# Side-chain changes in a minibinder for an invasion protein B family target

The starting design was a 77-residue minibinder, modelled with its strands and a loop lying against a helix and a strand of its target, an invasion protein B family member from an unclassified Pseudomonas. All structures and binding effects described here were computed, and only experiments could confirm them.

Target sequence: MNVIDIADLTRRALSVLGCNESLVGSFDGHSTIELELLNLPSLNVERVEDDVWLWSQLPHCSALQVENHAAPLLAFLIETASVAQGAQMQLADINGRIELRTLLGPSTLHDEYRFGQALEAFYTGLETVNGILS

Starting binder sequence: SRPIGVKKEKVSEDSDEFYYRVYALGKFPNGLLLLYPTEPMDEDELEAYLEEYGASLEDLEELDEDEEGVAVIEVDN

Computed backbone of the complex, before any changes:
């Protein structure tokens, strides 16, 4: 099994993106890295066994609000999905809290450039979803 | 799973030909919501697929004839 130092990969990716380490809000040392963003919910990088997820909890968002904005949200999810790359952003209801999530493919974890592209794509998606819900 | 949207894509970057995928929304016991894409289909196959669910190509007004795009299927009651 490949052991990936996700903290190191994240730090290297932020450097490639020209981002300041001040975006990093917390490392718990074993599973979850929080990137604090300006005017957006935090972006979390979470490792669960061999899987790496990106996710963000949408504050003040309920299932009712998702239903009220269903058409633009579904269009966004469909537009950003890629069967060829195995990529799909998802809206999840986790104990009444709405999260935007994506499971990263193994190729995105290969190096800081691909991982940085994944972070940037998720950031752009988070901007879009947050704008639909505002 | 009931279809909720259709994605129209070019066969390749330089192609004038398009294919379609239908997306259905899946819900898992843990509250996770996922989109389930079909295999690619042509327009005739798409029409037949939508008819099984009481929908038609006319419900996809957002899709332009010469462009890629996404349409959400409006489902009454």
């Amino acid at each position: 099994m490949n052991v990936i130092d996700i903290a190191d990969l994240t730090r290297r990716a932020l450097s490639v993106l020209g981002c300041n380490e001040s975006l990093v809000g917390s490392f718990d040392g074993h599973s979850t890295i929080e990137l604090e963003l300006l005017n957006l919910p935090s972006l979390n990088v979470e490792r669960v066994e061999d899987d790496v997820w990106l996710w963000s909890q949408l504050p003040h968002c309920s299932a009712l609000q998702v239903e009220n904005h269903a058409a633009p949200l579904l269009a966004f999810l469909i537009e950003t999905a890629s069967v060829a790359q195995g990529a799909q952003m998802q809206l999840a209801d986790i104990n009444g809290r709405i999260e935007l999530r994506t499971l990263l493919g193994p190729s995105t974890l290969h190096d800081e450039y691909r991982f940085g592209q994944a972070l940037e794509a998720f950031y752009t998606g988070l901007e879009t979803v947050n704008g639909i819900l505002s | 799973s009931r279809p909720i949207g259709v994605k129209k894509e070019k066969v390749s970057e330089d192609s004038d030909e398009f294919y379609y995928r239908v997306y259905a929304l899946g819900k898992f016991p843990n509250g996770l919501l996922l989109l389930y894409p079909t295999e690619p289909m042509d327009e005739d196959e798409l029409e037949a697929y939508l008819e099984e669910y009481g929908a038609s190509l006319e419900d996809l007004e957002e899709l332009d004839e010469d462009e890629e795009g996404v349409a959400v299927i409006e489902v009454d009651n």

The binder's Lys7, Tyr23, Leu35 and Val70 gathered around Ile78 of the target helix, while its Val72 met target Ala71, Leu74 and Ala75. The binder loop carrying Gly31, Leu32 and Leu34 followed the target strand from Gln90 to Asp93. Each candidate was compared with the parent sequence, meaning the best design up to that point.

## Tyrosine 23 to methionine, phenylalanine 28 to proline, glycine 31 to serine, valine 70 to isoleucine

In silico, this candidate's affinity declined sharply relative to the parent sequence. Binder Tyr23 and Val70 had rested on target Ile78, and Gly31 had shared a backbone hydrogen bond with target Asp93, while Phe28 had no steady partner. The candidate could not be placed reliably, and no single change could be blamed.

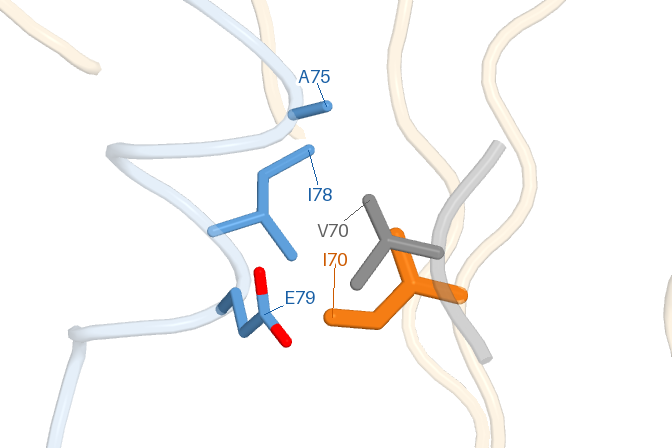
Valine 70 to isoleucine, with the old side chain gray, the new one orange, and target Ala75, Ile78 and Glu79 blue. Only one of the repeated predictions is pictured each time, with dashes for its possible hydrogen bonds; a bond that most other predictions lack is treated as absent in the text.

## Arginine 21 to valine, asparagine 30 to methionine, leucine 33 to histidine, leucine 35 to asparagine

These changes were expected to weaken the complex greatly, and were dropped. Binder Leu35 had lain against target Leu77, Ile78 and Gln88. A polar asparagine may have suited that largely nonpolar patch poorly, although no dependable structure emerged to show it.

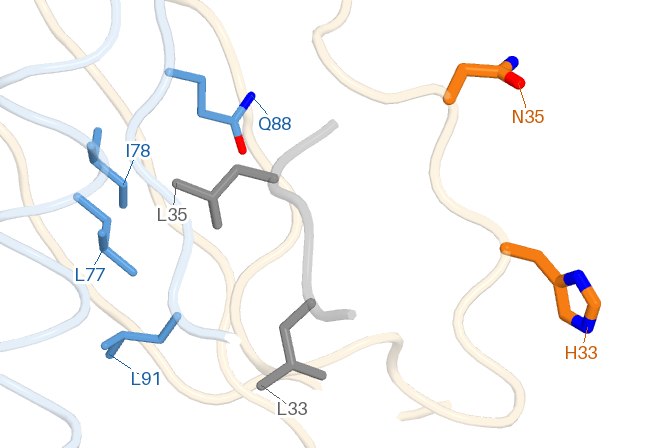
Leucine 35 to asparagine and leucine 33 to histidine, overlaid on the parent pose near target Leu77, Ile78, Gln88 and Leu91.

## Glycine 5 to tryptophan, glycine 31 to tyrosine, leucine 32 to tryptophan, valine 72 to leucine

Against this candidate, the parent sequence was predicted to remain much the better binder. Every replacement added bulk, including in the binder loop beside target Gln90, Ala92 and Asp93. Crowding was a plausible cause, but the new contacts were unresolved.

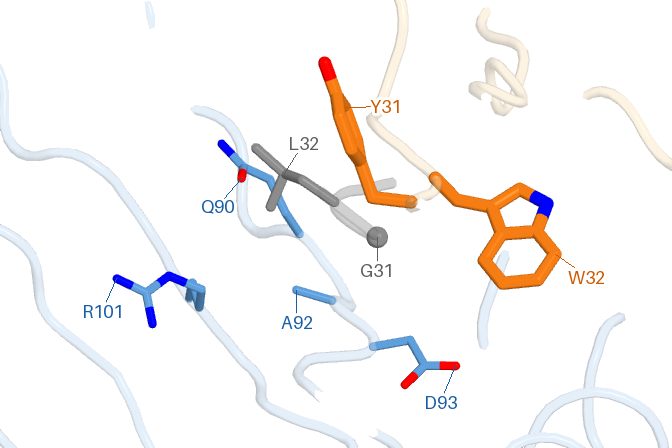
Leucine 32 to tryptophan and glycine 31 to tyrosine, overlaid on the parent pose near target Gln90, Ala92, Asp93 and Arg101.

## Proline 37 to isoleucine

The isoleucine candidate was modelled as a far worse binder than the parent sequence. Pro37, in the binder's third strand, had touched target Val83. Proline restricts the backbone, so the change may have loosened a useful local shape; no convincing bound arrangement was found.

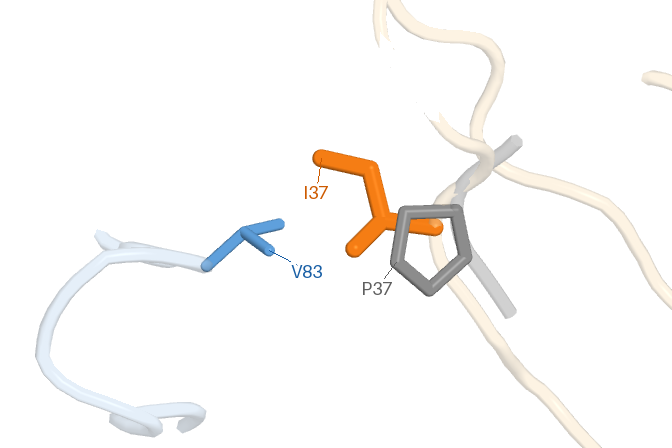
Proline 37 to isoleucine, overlaid on the parent pose beside target Val83.

## Isoleucine 4 to tyrosine

Computed affinity declined with tyrosine at this position. Ile4, in the binder's first strand, had only grazed target Leu74. With the candidate's placement uncertain, that slight contact did not explain the loss.

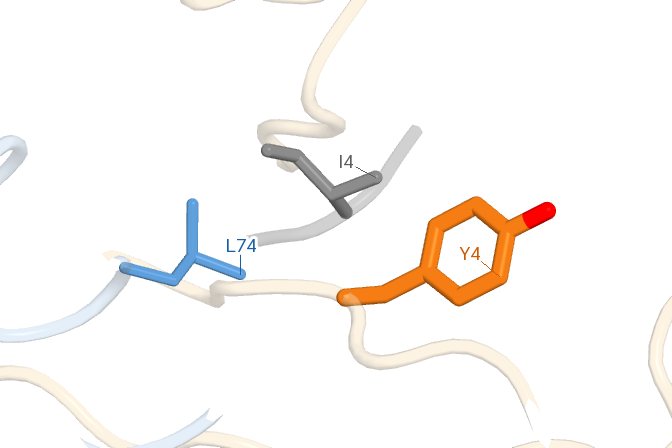
Isoleucine 4 to tyrosine beside target Leu74.

## Tyrosine 23 to isoleucine

Isoleucine here was expected to weaken the complex severely. Tyr23, in the binder's second strand, had leaned on target Ile78. The candidate gave no trustworthy pose, perhaps because a branched side chain could not reproduce the ring's flat surface.

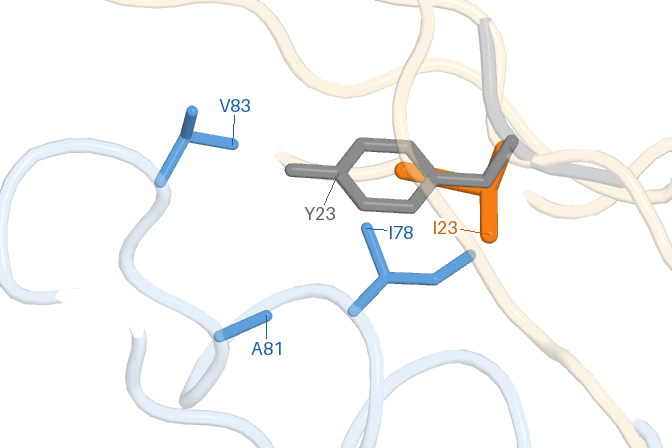
Tyrosine 23 to isoleucine, overlaid on the parent pose near target Ile78, Ala81 and Val83.

## Arginine 21 to valine, leucine 32 to alanine, leucine 35 to tyrosine, valine 72 to phenylalanine

These changes left the parent sequence as the better predicted binder. All altered contacting residues, and those at binder positions 35 and 72 put rings where smaller side chains had met the target helix. The rings may have fitted poorly, but the model was too uncertain to tell.

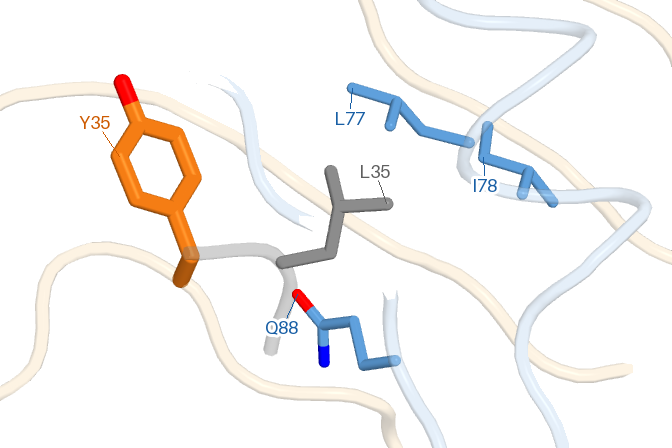
Leucine 35 to tyrosine, overlaid on the parent pose near target Leu77, Ile78 and Gln88.

## Tyrosine 23 to methionine

Methionine alone gave a far worse predicted binder than the parent sequence, with no settled placement. Like isoleucine, it offered a nonpolar partner for target Ile78, suggesting that hydrophobicity was insufficient without a suitable shape.

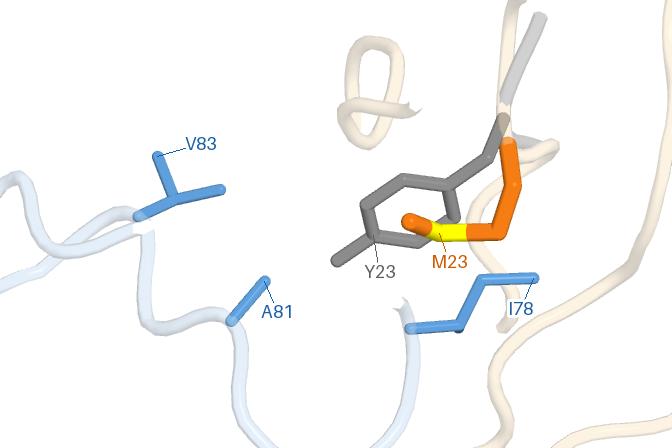
Tyrosine 23 to methionine, overlaid on the parent pose near target Ile78, Ala81 and Val83.

## Tyrosine 23 to phenylalanine, leucine 32 to alanine, leucine 34 to valine, valine 72 to alanine

In silico, affinity fell steeply relative to the parent sequence. Each change trimmed a side chain that had touched the target helix or strand, possibly removing too much packing surface. The new interface was undefined, and the effect of losing the tyrosine hydroxyl could not be separated from the rest.

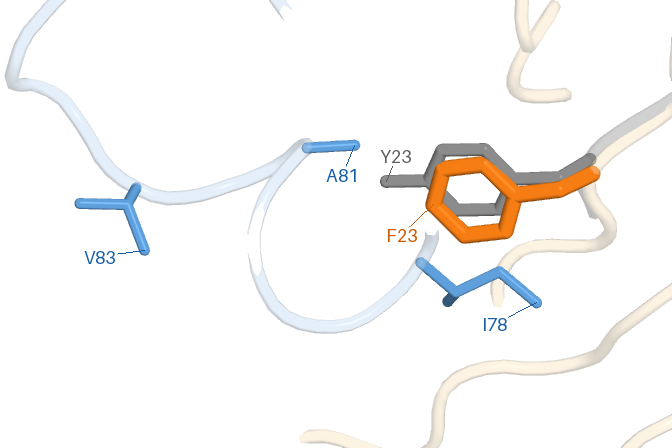
Tyrosine 23 to phenylalanine near target Ile78, Ala81 and Val83.

## Leucine 33 to arginine

Arginine was expected to make the complex much weaker. Leu33, in the binder loop, had only brushed target Gln90 and Leu91. A long, charged side chain may have been hard to accommodate near the target's leucines, though no reliable pose supported this inference.

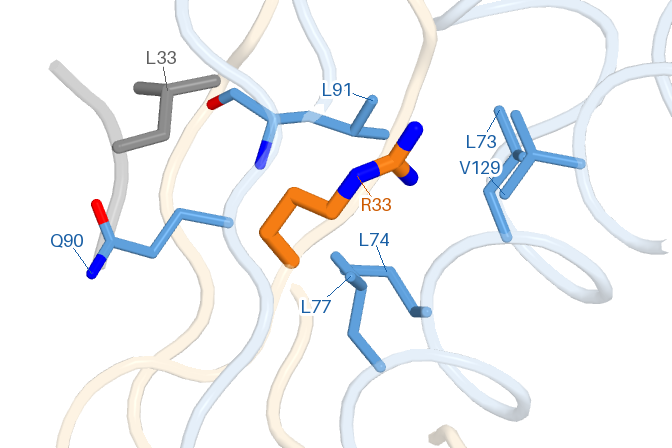
Leucine 33 to arginine, overlaid on the parent pose near target residues including Leu74, Leu77, Gln90 and Leu91.

## Isoleucine 4 to methionine, asparagine 30 to arginine, glycine 31 to tyrosine, leucine 34 to lysine

The parent sequence was predicted to outperform this candidate by a wide margin. Binder Gly31 had bonded to the backbone of target Asp93, and binder Leu34 had met target Gln90. Added bulk and charge may have disturbed the loop, but its new contacts could not be assigned.

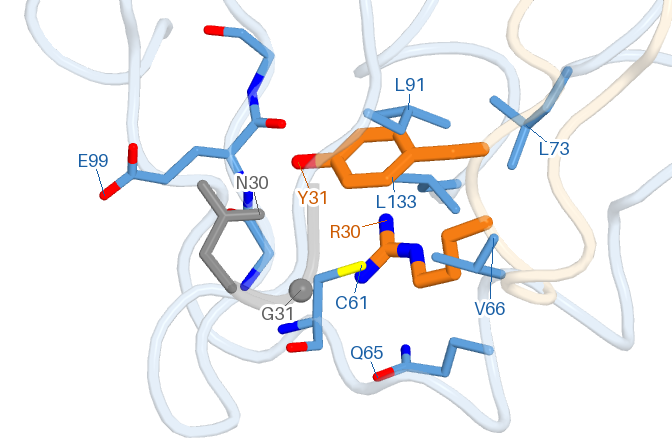
Glycine 31 to tyrosine and asparagine 30 to arginine, overlaid on the parent pose near target residues including Val66, Leu91 and Ile98.

## Lysine 7 to leucine

The leucine candidate was computed to bind far worse than the parent sequence. Lys7, in the binder's first strand, had hydrogen-bonded to the target backbone at Ile78, Glu79 and Ala81. A leucine side chain cannot donate such bonds, which may explain why no clear binding mode remained.

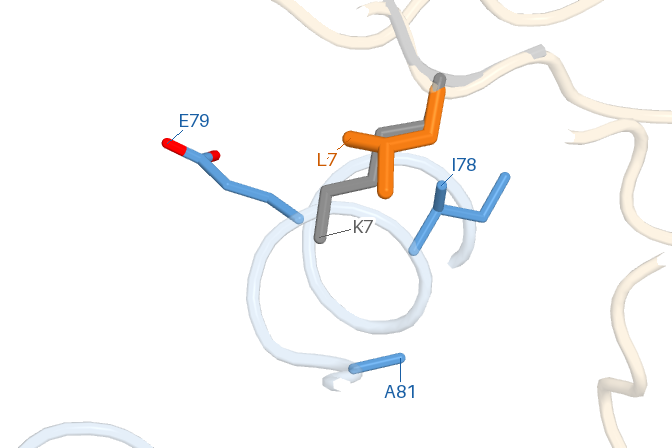
Lysine 7 to leucine, overlaid on the parent pose near target Ile78, Glu79 and Ala81.

## Lysine 7 to phenylalanine, leucine 33 to isoleucine, leucine 35 to glutamate, valine 70 to phenylalanine

Modelled affinity dropped far below that of the parent sequence. These changes removed the same lysine and introduced a charge where binder Leu35 had met target Leu77 and Ile78. Either could have been costly, but the candidate's position was too doubtful to interpret.

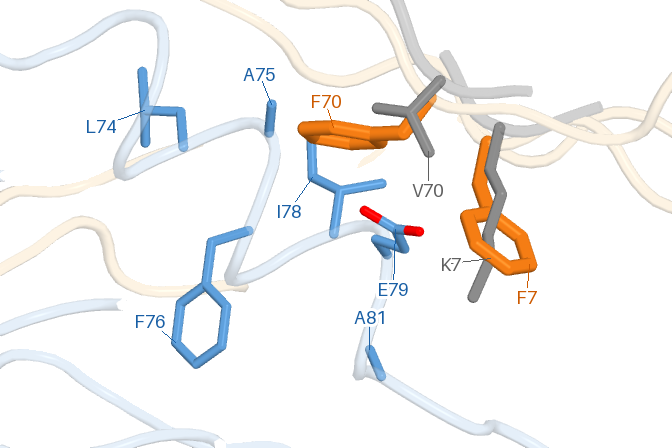
Lysine 7 and valine 70, each changed to phenylalanine, overlaid on the parent pose near target Ala75, Ile78, Glu79 and Ala81.

## Isoleucine 4 to valine

Valine was expected to weaken the complex greatly, so the starting design remained the parent sequence. Binder Ile4 had made only glancing contact with target Leu74, and the candidate yielded no credible pose. The contacts did not account for so large an effect.

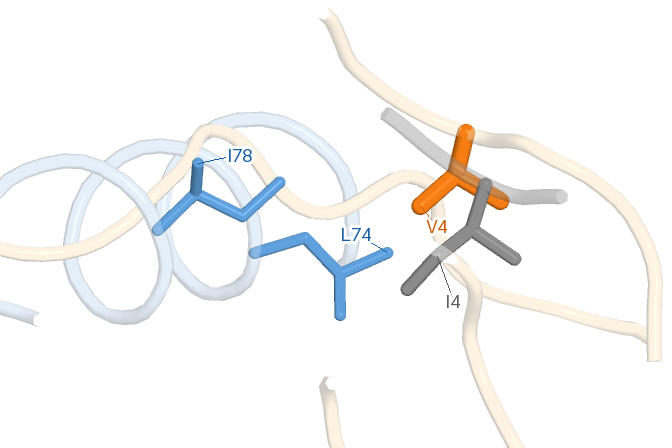
Isoleucine 4 to valine near target Leu74 and Ile78.

## Proline 3 to tyrosine, leucine 32 to alanine, tyrosine 36 to glutamate, valine 72 to isoleucine

This candidate was predicted to outperform the parent sequence, and all four changes were carried forward. Binder Tyr3 reached target Ala71, whereas the proline had lacked a steady partner, and Ile72 kept the valine's contacts with target Ala71, Leu74 and Ala75. Binder Ala32 only skimmed the strand on which leucine had rested, and position 36 made no lasting contact before or after.

The binder also shifted. Its Leu25 met target Ala70 and Leu74, and its Lys27 formed a salt bridge with target Asp93, while its Lys7 lost hydrogen bonds to the backbone of target Ile78 and Glu79. Broader nonpolar coverage of the helix may have outweighed that loss, but no change could be credited alone.

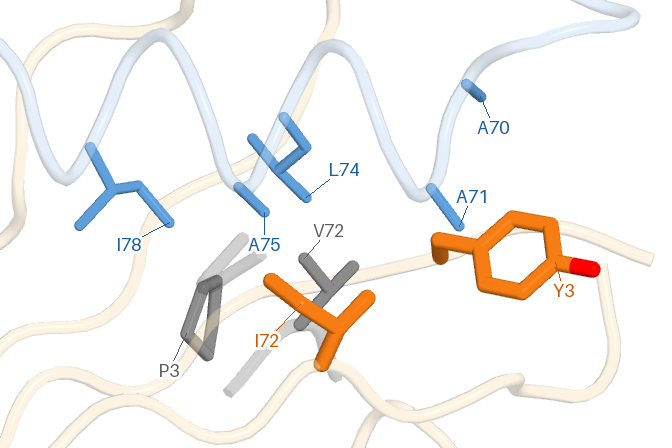
Valine 72 to isoleucine and proline 3 to tyrosine near target Ala70, Ala71, Leu74, Ala75 and Ile78.

## Proline 29 to alanine

The alanine candidate was a worse predicted binder than the new parent sequence and was set aside. Neither residue at this loop position held a target contact, but binder Lys27 and Leu33 both lost their interactions with target Asp93. The effect was probably indirect, through the loop's shape.

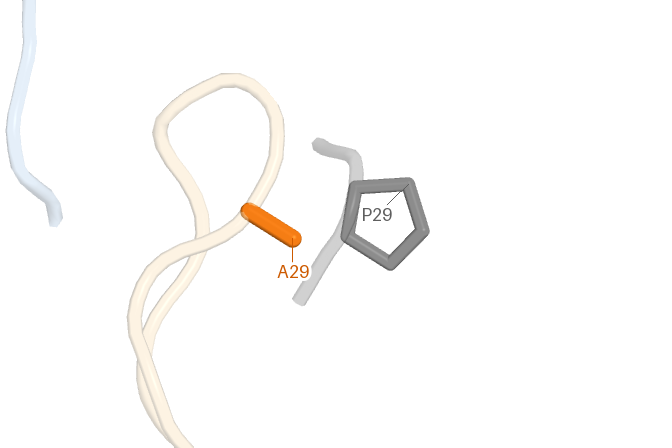
Proline 29 to alanine, with no target residue close enough to draw.

## Proline 29 to alanine, proline 37 to alanine, glutamate 51 to lysine, glutamate 62 to aspartate

In silico, affinity improved, and this candidate became the parent sequence. None of these positions touched the target steadily before or after; binder Pro37 had already left target Val83. Elsewhere, binder Phe28 settled against target Ala63, Ala92 and Asp93, while binder Lys27 and Leu33 lost target Asp93, and binder Leu34 lost target Leu77.

The newly engaged ring may have repaid those losses. Since proline 29 to alanine had been unfavorable alone, the gain apparently depended on one or more of its companions.

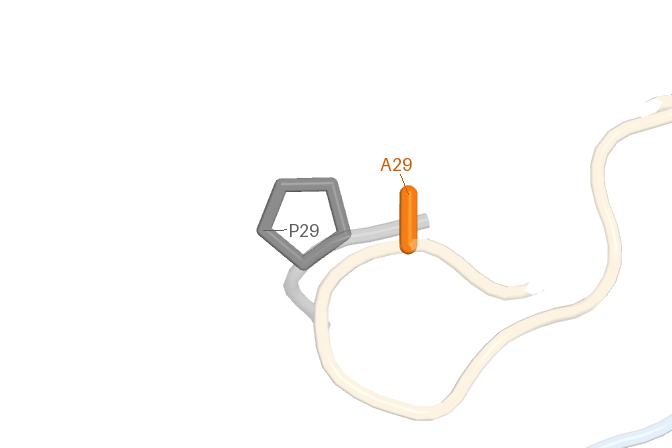
Proline 29 to alanine in the combined candidate, with no target residue near enough to show.

## Tyrosine 23 to tryptophan

Tryptophan was expected to weaken the complex greatly and was not kept. The larger ring retained target Ile78 and added Ala81 and Val83. However, binder Leu25 lost target Ala70, and binder Phe28 lost target Ala63 and Ala92. Extra local contact seemed to come at the expense of fit elsewhere, again suggesting a need for tyrosine's particular shape.

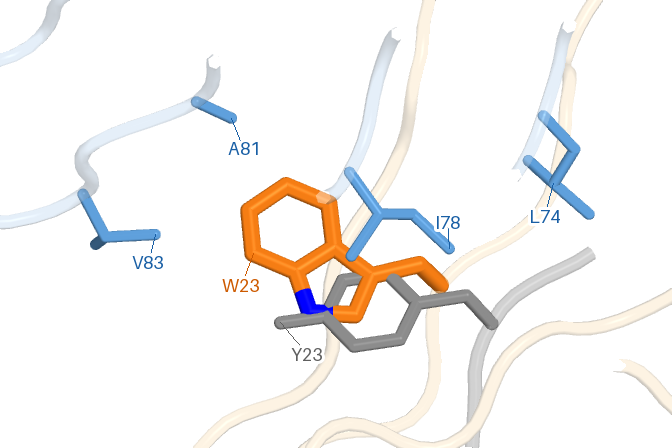
Tyrosine 23 to tryptophan near target Leu74, Ile78, Ala81 and Val83.

## Leucine 33 to asparagine

With asparagine, the candidate was predicted to outperform the parent sequence, and the change was kept. Binder Leu33 had lain against target Leu91 and shared a backbone hydrogen bond with it, whereas Asn33 rested on target Gln90. Binder Asn30 gained hydrogen bonds to target Asn95, and the backbone of binder Gly31 bonded to target Arg101.

Binder Tyr3 and Phe28 lost contact with target Ala70 and Ala92, respectively. A compact, neutral polar residue may have let the loop settle against polar partners in a way that arginine, tried in the starting design, could not.

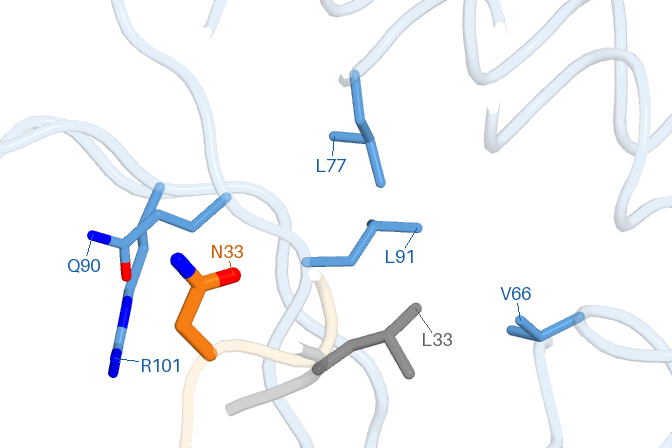
Leucine 33 to asparagine near target Val66, Leu77, Gln90, Leu91 and Arg101.

## The final design and what the target favors

That last candidate was the best overall, with far better predicted binding than the start and a confidently modelled interface.

Final binder sequence: SRYIGVKKEKVSEDSDEFYYRVYALGKFANGANLLEATEPMDEDELEAYLKEYGASLEDLEDLDEDEEGVAIIEVDN

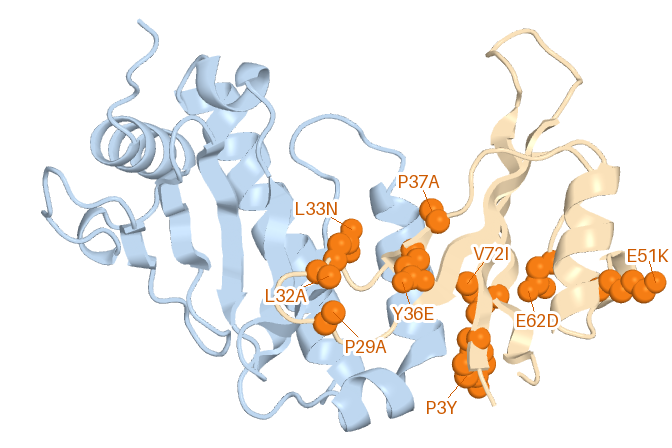
The final complex, with the target pale blue, the binder pale orange, and side chains that differ from the start as orange spheres.

The predictions favored a closely fitted, largely nonpolar face against the target helix. Binder Tyr23 and Val70 covered target Ile78, and binder Leu35 met target Leu77. The binder's aromatic Tyr3 and aliphatic Leu25 and Ile72 together covered target Ala70, Ala71, Leu74 and Ala75. At the helix end, binder Lys7 supplied a long hydrogen-bond donor for target Ser82.

In the binder loop, the favored design set the ring of Phe28 against target Ala63, Val66, Asp93 and Ile98, with small polar asparagines at positions 30 and 33. Binder Gly31 and Leu34 made backbone hydrogen bonds with target Asp93 and Leu91, respectively.

The predictions disfavored every tested replacement of binder Tyr23, Lys7 or Ile4, as well as arginine at position 33. Combinations that enlarged binder Gly31 or replaced Leu35 also fared poorly, although those changes were never tested alone.